# Designing a helical minibinder against a deazaflavin-dependent oxidoreductase

The surface covered by the binder was a hydrophobic strip running along a short helix and into the following loop, with arginines and lysines clustered at both ends. It belonged to a nitroreductase family deazaflavin-dependent oxidoreductase from an Actinomycetes bacterium.

Target sequence: MTADGTRRYIRPGSLVTRVGNPLMKMLGFAPTLAVRGRKSGAWRTTPVMPLKMGKVTYLVSPRGETDWVRNLRAAGEGELRRFTRPRAFRAAEVPPADRTRFVDAYKRRWARAGPIKQQFDKLPDPTDHPVFQLTFR

Starting 70-residue minibinder: SELEAFREDAAEVLEGMKEKKRAFKKIVDKIAKEEGYGPEERKVLVKKYGKILWILLTINAIKYLRNLHQ

Modelled complex:
Amino acid sequence: MTADGTRRYIRPGSLVTRVGNPLMKMLGFAPTLAVRGRKSGAWRTTPVMPLKMGKVTYLVSPRGETDWVRNLRAAGEGELRRFTRPRAFRAAEVPPADRTRFVDAYKRRWARAGPIKQQFDKLPDPTDHPVFQLTFR
Amino acid sequence: SELEAFREDAAEVLEGMKEKKRAFKKIVDKIAKEEGYGPEERKVLVKKYGKILWILLTINAIKYLRNLHQ
């Protein structure tokens, strides 16, 4: 039914409006990083874009020393949650002197344009971007 | 091997796409019902938006997998 006799917010533009936001939210494939908060102990989650180099998975922080970085550094472990299959891991932080090749690879894959690129533009020194190597259990 | 890792990731992505499609079709049906659409119109809308989502998911899945595995 598409009725629009008086000004009705709800037809049919209301359907398109109400469907649009859920549609856009469904289009992401970014996994969710889950790490225990260093103060609270509660699970904290954030979307991340993994960096695969050969068989090894890394996490790179475009925003630098964020809460998830500090939490992961403290916990040394976490989960990558994608769809219904969480994968637990141990994390080893890559020393700052070794970050550059990972940051460059991450930028080529995920930061060619848009908000992630803007974060790297605001923090251009590759050694300001923490990197973690993941070992899945 | 790198090929085996790609196949595993692709299979997981495909399962996620199916789950997203099922969930989205339920959302479309619920919204259409609340907006006063009858059962036949809801079936048409659910099918239409399910197809739209699947096409867009496919495009994004390919981009995601290519970027993940370079």
């Amino acid at each position: 039914m598409t009725a629009d006799g008086t000004r009705r917010y709800i037809r049919p533009g209301s359907l398109v409006t109400r469907v649009g936001n859920p549609l856009m939210k469904m289009l992401g494939f970014a996994p969710t990083l889950a790490v225990r908060g260093r103060k609270s102990g509660a699970w904290r989650t954030t979307p991340v874009m993994p960096l695969k180099m050969g068989k090894v998975t890394y996490l790179v922080s475009p925003r630098g020393e964020t809460d998830w970085v500090r939490n992961l550094r403290a916990a040394g472990e976490g989960e990558l949650r994608r769809f219904t299959r969480p994968r637990a891991f141990r994390a080893a932080e890559v020393p700052p002197a070794d970050r550059t090749r990972f940051v460059d690879a991450y930028k080529r894959r995920w930061a060619r344009a848009g908000p992630i690129k803007q974060q790297f533009d605001k923090l251009p020194d590759p050694t300001d971007h923490p990197v973690f190597q993941l070992t899945f259990r | 091997s790198e090929l085996e890792a790609f196949r595993e990731d692709a299979a997981e992505v495909l399962e996620g796409m199916k789950e997203k499609k099922r969930a989205f079709k339920k959302i479309v049906d619920k919204i259409a019902k609340e907006e006063g659409y009858g059962p036949e119109e809801r079936k048409v809308l659910v099918k239409k938006y399910g197809k739209i989502l699947w096409i867009l998911l496919t495009i994004n899945a390919i981009k995601y997998l290519r970027n993940l595995h370079q």

The binder laid two helices over this strip. In the middle, its F24 and L53 met target L23, while its V13, M17, A61 and Y64 gathered around target F29. At the ends, acidic binder residues paired with target R11 and R18 on one side and K52 and R82 on the other.

Every structure and binding outcome here was computed, and nothing was measured. Each variant was compared with the parent sequence, meaning the best design up to that point, and all swaps were made in the binder.

## 1. A61->D

A61->D was predicted to bind far more loosely than the parent sequence. The alanine, in helix 2, had rested against target F29, and with aspartate there the binder could no longer be placed reliably. The likely cause was the cost of burying a charge against an aromatic ring. Alanine stayed.

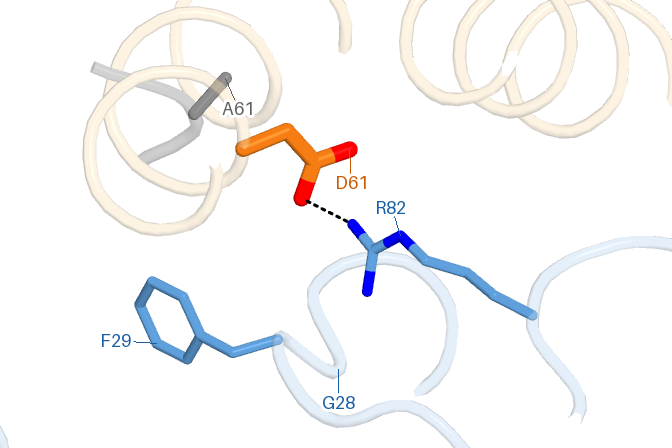
A61->D beside target G28, F29 and R82, with the old side chain in gray, the new one in orange and target residues in blue. Here and below, any dashes link polar atoms that lie close in one sampled model; some don't hold up in repeat predictions, and the text doesn't count them.

## 2. Y37->H

Applied to the parent sequence, Y37->H was modelled as binding-neutral. Tyrosine in the loop between the helices had leaned on target L15, which the smaller histidine only grazed. This peripheral contact apparently contributed little, and the swap was not kept.

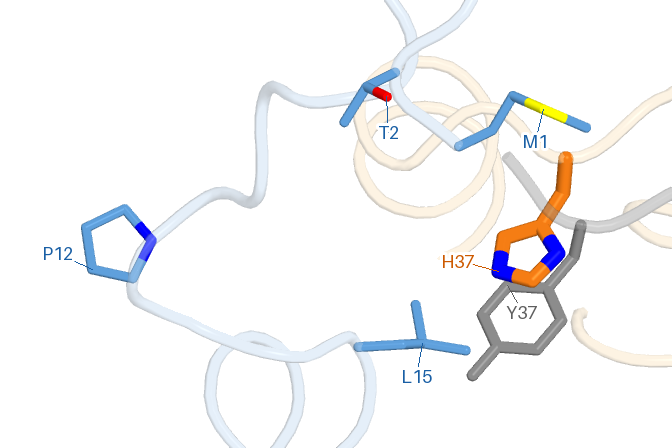
Y37->H with target M1, T2, P12 and L15.

## 3. E41->M/I52->M

For E41->M/I52->M, the predicted outcome was no change in affinity. In helix 2, position 41 had no lasting contact with the target before or after, and position 52 merely brushed target L23 with either side chain. The methionines presumably found little to bury themselves against, and neither was retained.

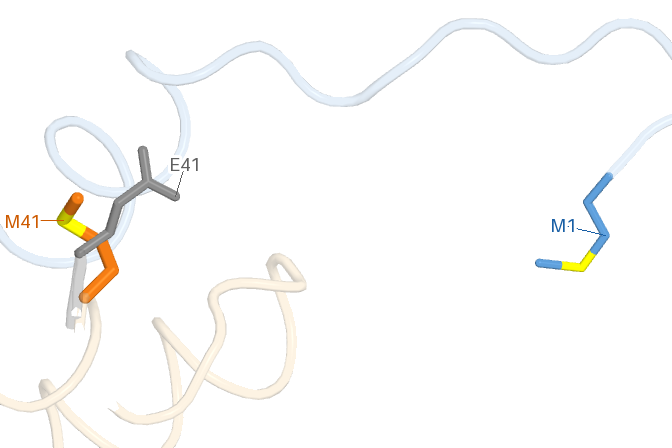
E41->M with target M1.

## 4. F24->K

F24->K was flagged in the prediction as probably looser than the parent sequence. From helix 1, the phenylalanine had covered target V19, P22, L23 and M26. Lysine reached only L23 and M26, and binder Y64 also lost its hydrogen bond to target R82. A slender, charged chain was probably a poor substitute for a broad ring on this nonpolar patch, and F24 remained.

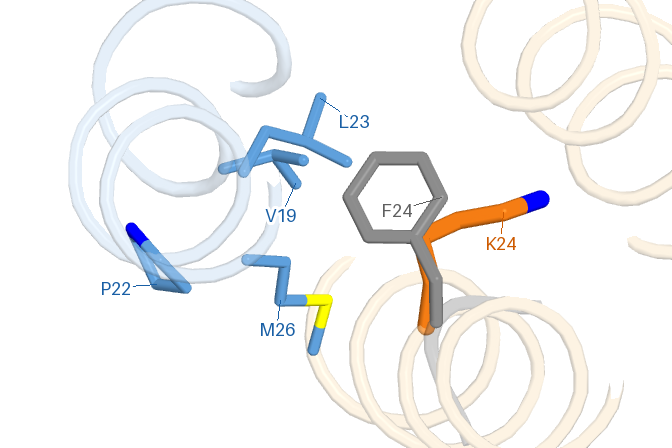
F24->K with target V19, P22, L23 and M26.

## 5. E41->Y

Introducing E41->Y left predicted binding about where it was. Like glutamate and methionine before it, tyrosine formed no stable contact with the target, which suggested that this position lay outside the working interface. The parent sequence stood.

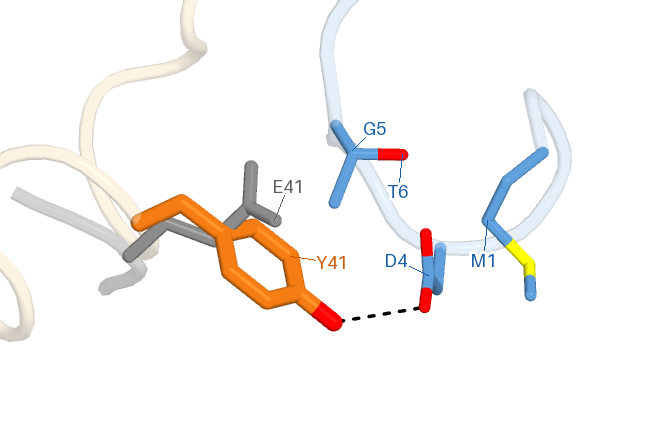
E41->Y with target M1, D4, G5 and T6.

## 6. E2->L/Y37->I

For E2->L/Y37->I, the computed affinity was essentially unchanged. Leucine at the start of helix 1 settled against target G54, which glutamate had hardly reached, while the loop residue traded target L15 for I10. Both changes lay at the margins, where a little nonpolar contact seemed to matter little. The pair was set aside.

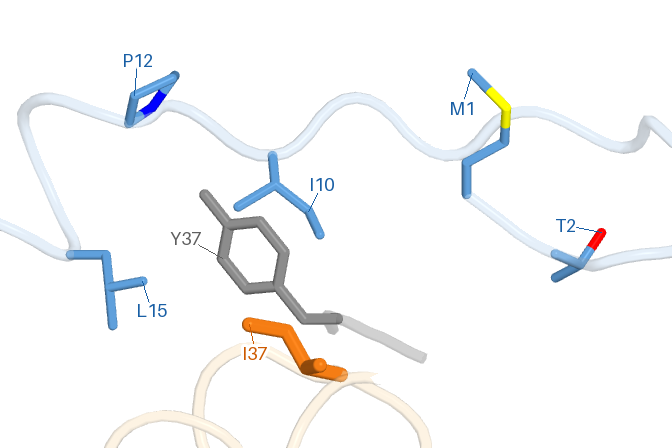
Y37->I with target I10, P12 and L15.

## 7. Y49->R/N60->T

Y49->R/N60->T was predicted to be far looser than the parent sequence and was dropped. In helix 2, Y49 had lain against target V19, while N60 had touched target F29 and hydrogen-bonded to the backbone of L27. The variant gave no dependable complex. Arginine may have brought charge onto the hydrophobic strip, or the branched threonine may have missed the backbone bond, but the two effects could not be separated.

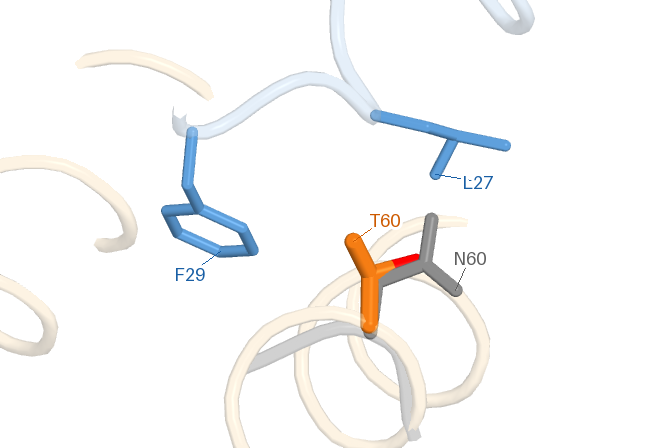
N60->T with target L27 and F29, the variant superimposed on the earlier design's pose.

## 8. L53->F

Applied to the parent sequence, L53->F favored binding in the model. Leucine in helix 2 had contacted target L23, whereas phenylalanine reached M26 and L27. The backbone of binder Q70 gained a hydrogen bond to target R109, although some packing was lost, including binder F24 against target P22. The larger ring probably filled the hydrophobic center more fully, and F53 entered the parent sequence.

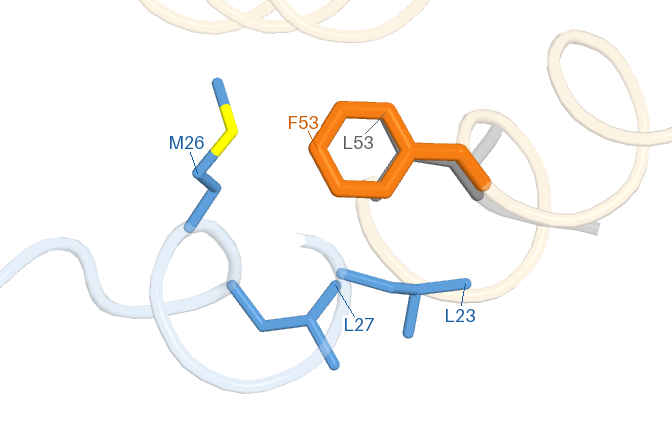
L53->F with target L23, M26 and L27.

## 9. E2->L

For E2->L alone, the prediction was no change in affinity. Leucine again lay against target G54, while the backbone of binder L68 lost a hydrogen bond to target R109. Glycine offers little surface to bury, which may explain the lack of benefit. The swap was not adopted here.

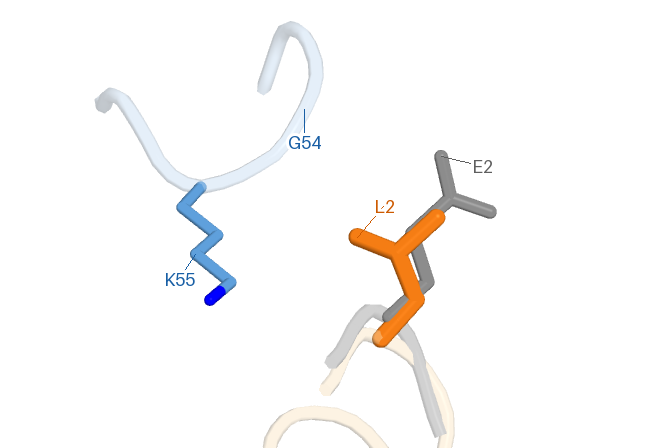
E2->L with target G54 and K55.

## 10. S1->E/K20->H

S1->E/K20->H was flagged as much looser in predicted binding and was discarded. Position 1 only skimmed target K55 either way. K20, in helix 1, had hydrogen-bonded to the backbone of target M26 and G28, but histidine lost the G28 bond and the contact with F29. The salt bridge from binder E12 to target R82 also disappeared. Lysine's reach toward backbone carbonyls was the likelier loss, though neither swap was tested alone.

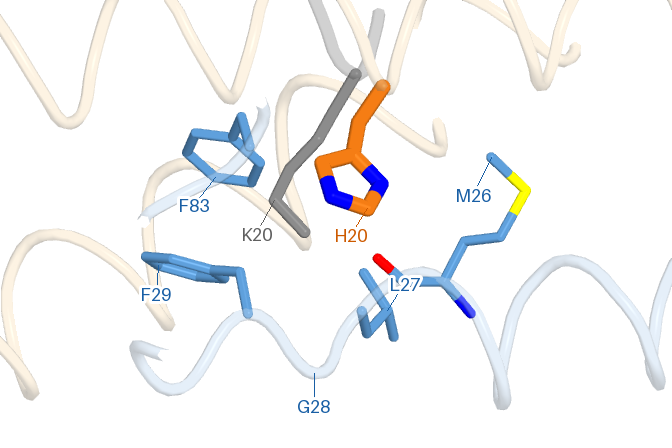
K20->H with target M26, G28, F29 and F83.

## 11. A5->E/E12->D

Together, A5->E/E12->D were computed to favor binding. In helix 1, E5 formed a salt bridge with target K52, which alanine had scarcely touched. D12 gave up glutamate's salt bridge to target R82 but nestled against R82, F83 and T84, hydrogen-bonding to the backbone of F83 and T84 and to the T84 side chain. The shorter acid seemed to suit this loop, although the new charge pair could also have supplied the gain. Both swaps were carried forward.

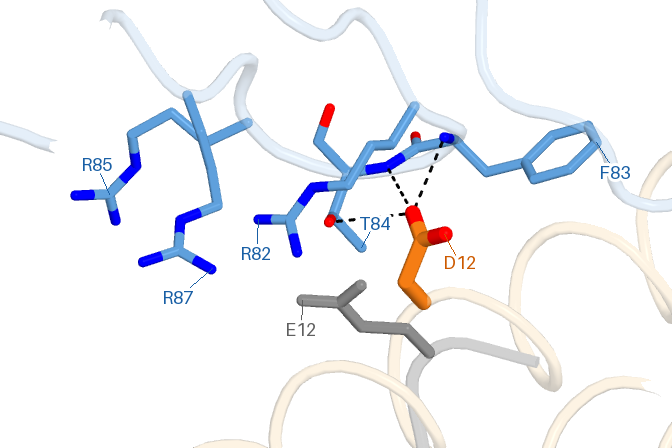
E12->D with target R82, F83, T84 and R85.

## 12. E2->L/I31->W/L56->H

For E2->L/I31->W/L56->H, the predicted outcome was a gain of affinity. Late in helix 1, tryptophan kept isoleucine's contacts with target L15, R18 and V19, and added I10 and a hydrogen bond to S14. In helix 2, H56 touched target L27 as well as L23, while position 2 stayed against target K55.

Nearby, binder E35 switched its salt bridge from target R18 to R11, and binder V28 and Y37 lost packing. Broader coverage of the strip may have helped, but no single swap could be credited. All three joined the parent sequence.

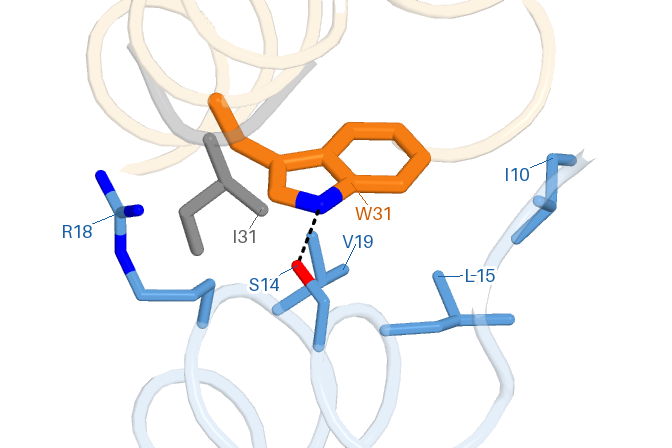
I31->W with target I10, S14, L15, R18 and V19.

## 13. I27->E/Y37->I/N60->K

I27->E/Y37->I/N60->K was modelled as far looser than the parent sequence. Glutamate in helix 1 lost isoleucine's hold on target P22, I37 settled on target I10, and K60 touched target L27 as asparagine had. Binder D12, E15 and K20 each lost some packing. Since Y37->I had been tolerated earlier, the new charges beside the hydrophobic strip were the stronger suspects. None of the swaps was kept.

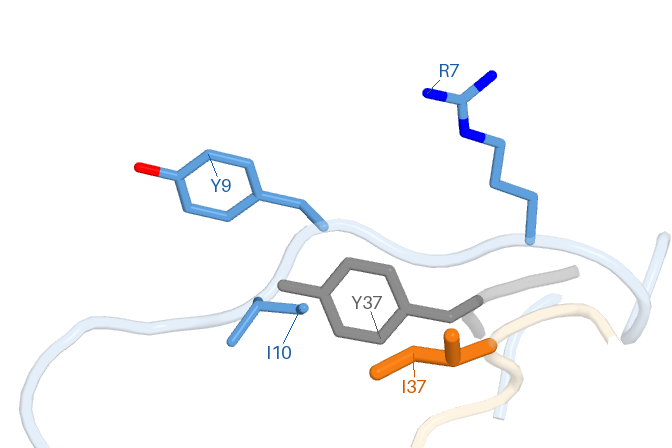
Y37->I with target R7, Y9 and I10.

## 14. W31->I/G50->A/H56->L

Applied to the parent sequence, W31->I/G50->A/H56->L was predicted to be binding-neutral. Isoleucine lost target I10 and S14, but binder V28 and Y37 regained their packing, perhaps in compensation. Position 56 met target L23 and L27 with either residue, and position 50 in helix 2 made no persistent contact. Undoing two swaps from variant 12 thus cost nothing evident in this setting, and the contacts left that earlier gain unexplained. The parent sequence was retained.

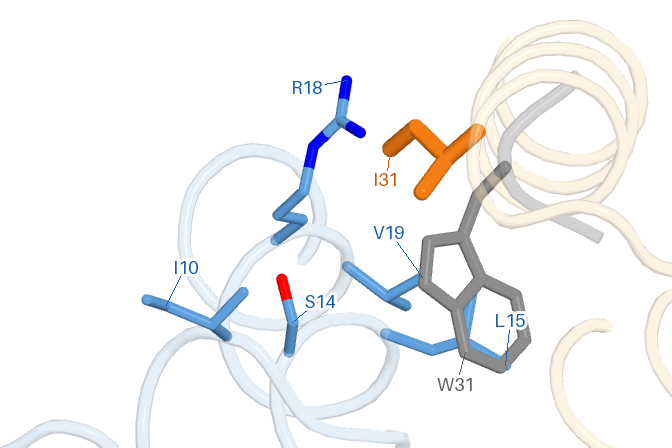
W31->I with target I10, S14, L15, R18 and V19.

## 15. W31->F/E41->W/A61->V

For W31->F/E41->W/A61->V, the predicted outcome was a large loss of affinity. No trustworthy bound arrangement emerged, so new contacts could not be read. Position 31 had accepted both isoleucine and tryptophan, and position 41, barely within reach of target R7, had accepted bulky residues. Suspicion therefore fell on position 61, where valine, like aspartate before it, may have been too large to fit against target F29. The variant was dropped.

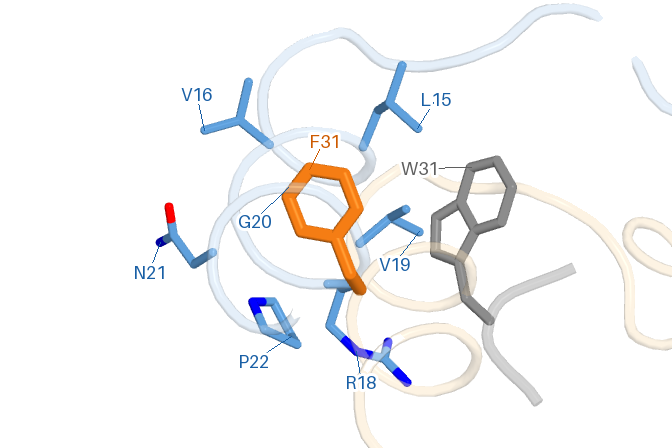
W31->F with target L15, R18, V19 and P22, the variant superimposed on the earlier design's pose.

## 16. E5->D/D12->E/W31->I

E5->D/D12->E/W31->I was expected from the model to bind more loosely and was not kept. The shorter D5 lost the salt bridge to target K52. The longer E12 recovered its bridge to target R82 and still bonded to T84, but lost the backbone bonds to that loop. I31 again gave up target I10 and S14. Because W31->I had been tolerated in variant 14, the lengths of the acids probably mattered more, even with their charge preserved.

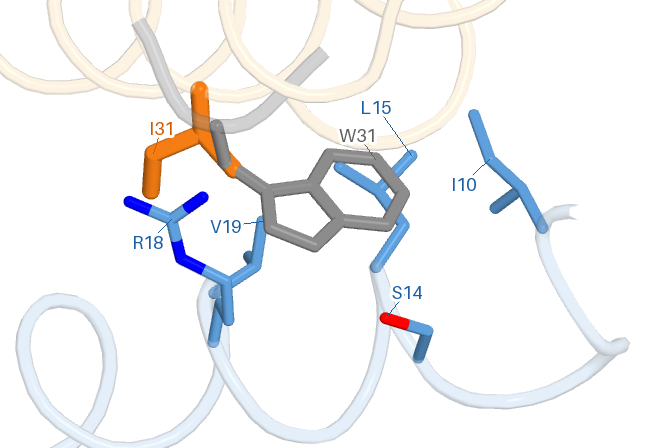
W31->I among target I10, S14, L15, R18 and V19.

## 17. G16->S/N67->D

Introducing G16->S/N67->D strongly disfavored predicted binding. Serine in helix 1 pressed on target F29, which glycine had only approached, and binder D12 lost its bonds to the backbone of target F83 and T84 while pairing with R85. Near the end of helix 2, D67 stayed against target W110 but lost the backbone hydrogen bond to R109. Crowding at position 16 or the new charge at 67 could have been responsible, and both swaps were rejected.

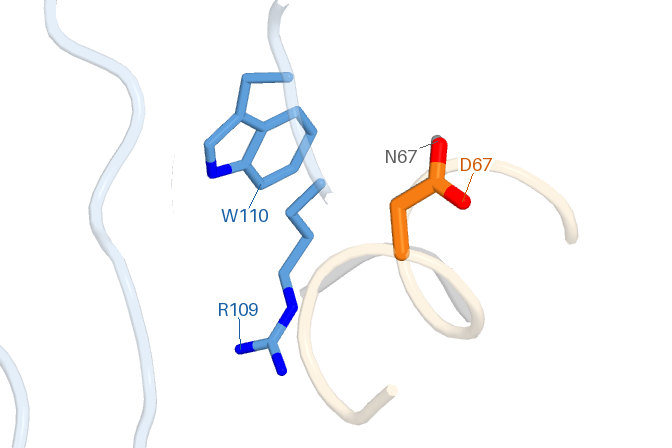
N67->D with target R109 and W110.

## 18. Y49->F

For Y49->F, the model gave no appreciable change in affinity. Both rings lay against target L15 and V19, suggesting that the ring supplied the contact and the hydroxyl was dispensable. Tyrosine stayed.

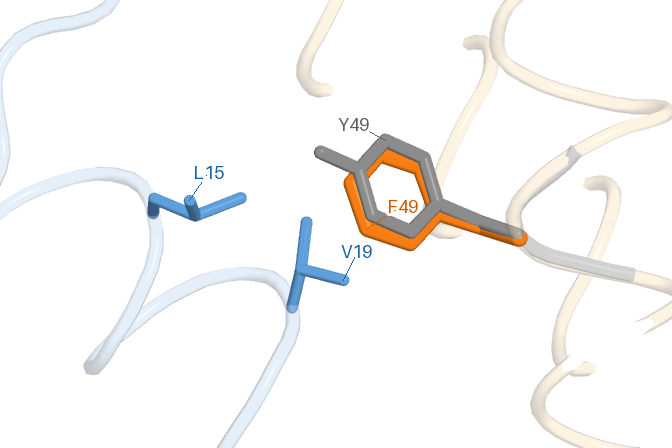
Y49->F with target L15 and V19.

## 19. K20->A/E41->R

K20->A/E41->R was predicted to be far looser than the parent sequence and was discarded. The binder found no convincing placement. Alanine could not supply lysine's hydrogen bonds to the backbone of target M26 and G28, and offered little to pack against F29 and F83. Given the tolerance of position 41, losing K20 was the likelier cause, although repulsion between the new arginine and target R7 remained possible.

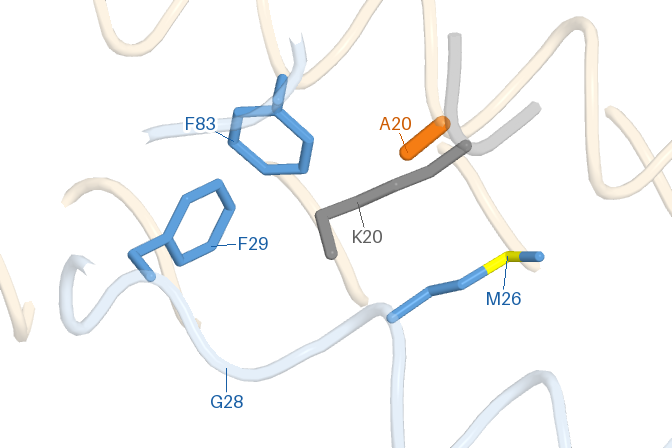
K20->A with target M26, G28, F29 and F83.

## The final design and the target's preferences

The best design was variant 12, which carried E2->L/A5->E/E12->D/I31->W/L53->F/L56->H relative to the start. It was predicted to bind far better than the starting design, with a confidently modelled interface.

Final sequence: SLLEEFREDAADVLEGMKEKKRAFKKIVDKWAKEEGYGPEERKVLVKKYGKIFWIHLTINAIKYLRNLHQ

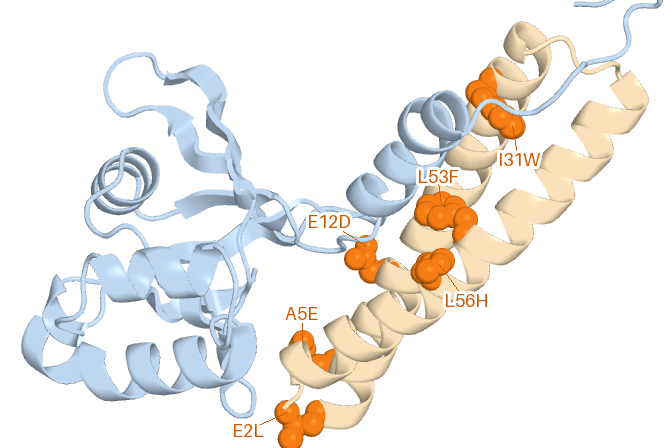
The whole final complex, with the target in pale blue, the binder in pale orange and side chains that differ from the start as orange spheres.

The predictions favored an aromatic center, with binder F24 and F53 covering the strip formed by target V19, L23, M26 and L27. L53->F was the only swap that helped when made alone. Beside this center, they favored polar side chains of particular lengths: binder K20 for the backbone of target M26 and G28, binder D12 for the target loop at F83 and T84, and binder E5 for target K52. These polar preferences were inferred from combined swaps and were therefore less certain.

The models allowed more freedom elsewhere on the binder, accepting tryptophan or isoleucine at 31, tyrosine or phenylalanine at 49, histidine or leucine at 56, and varied residues at peripheral positions 2, 37 and 41. They argued against a charge at position 24 and, more tentatively, at 27, 49 and 60. They also favored leaving room for target F29, with alanine at binder position 61 and possibly glycine at 16, since every variant that enlarged either residue was predicted to bind far more weakly.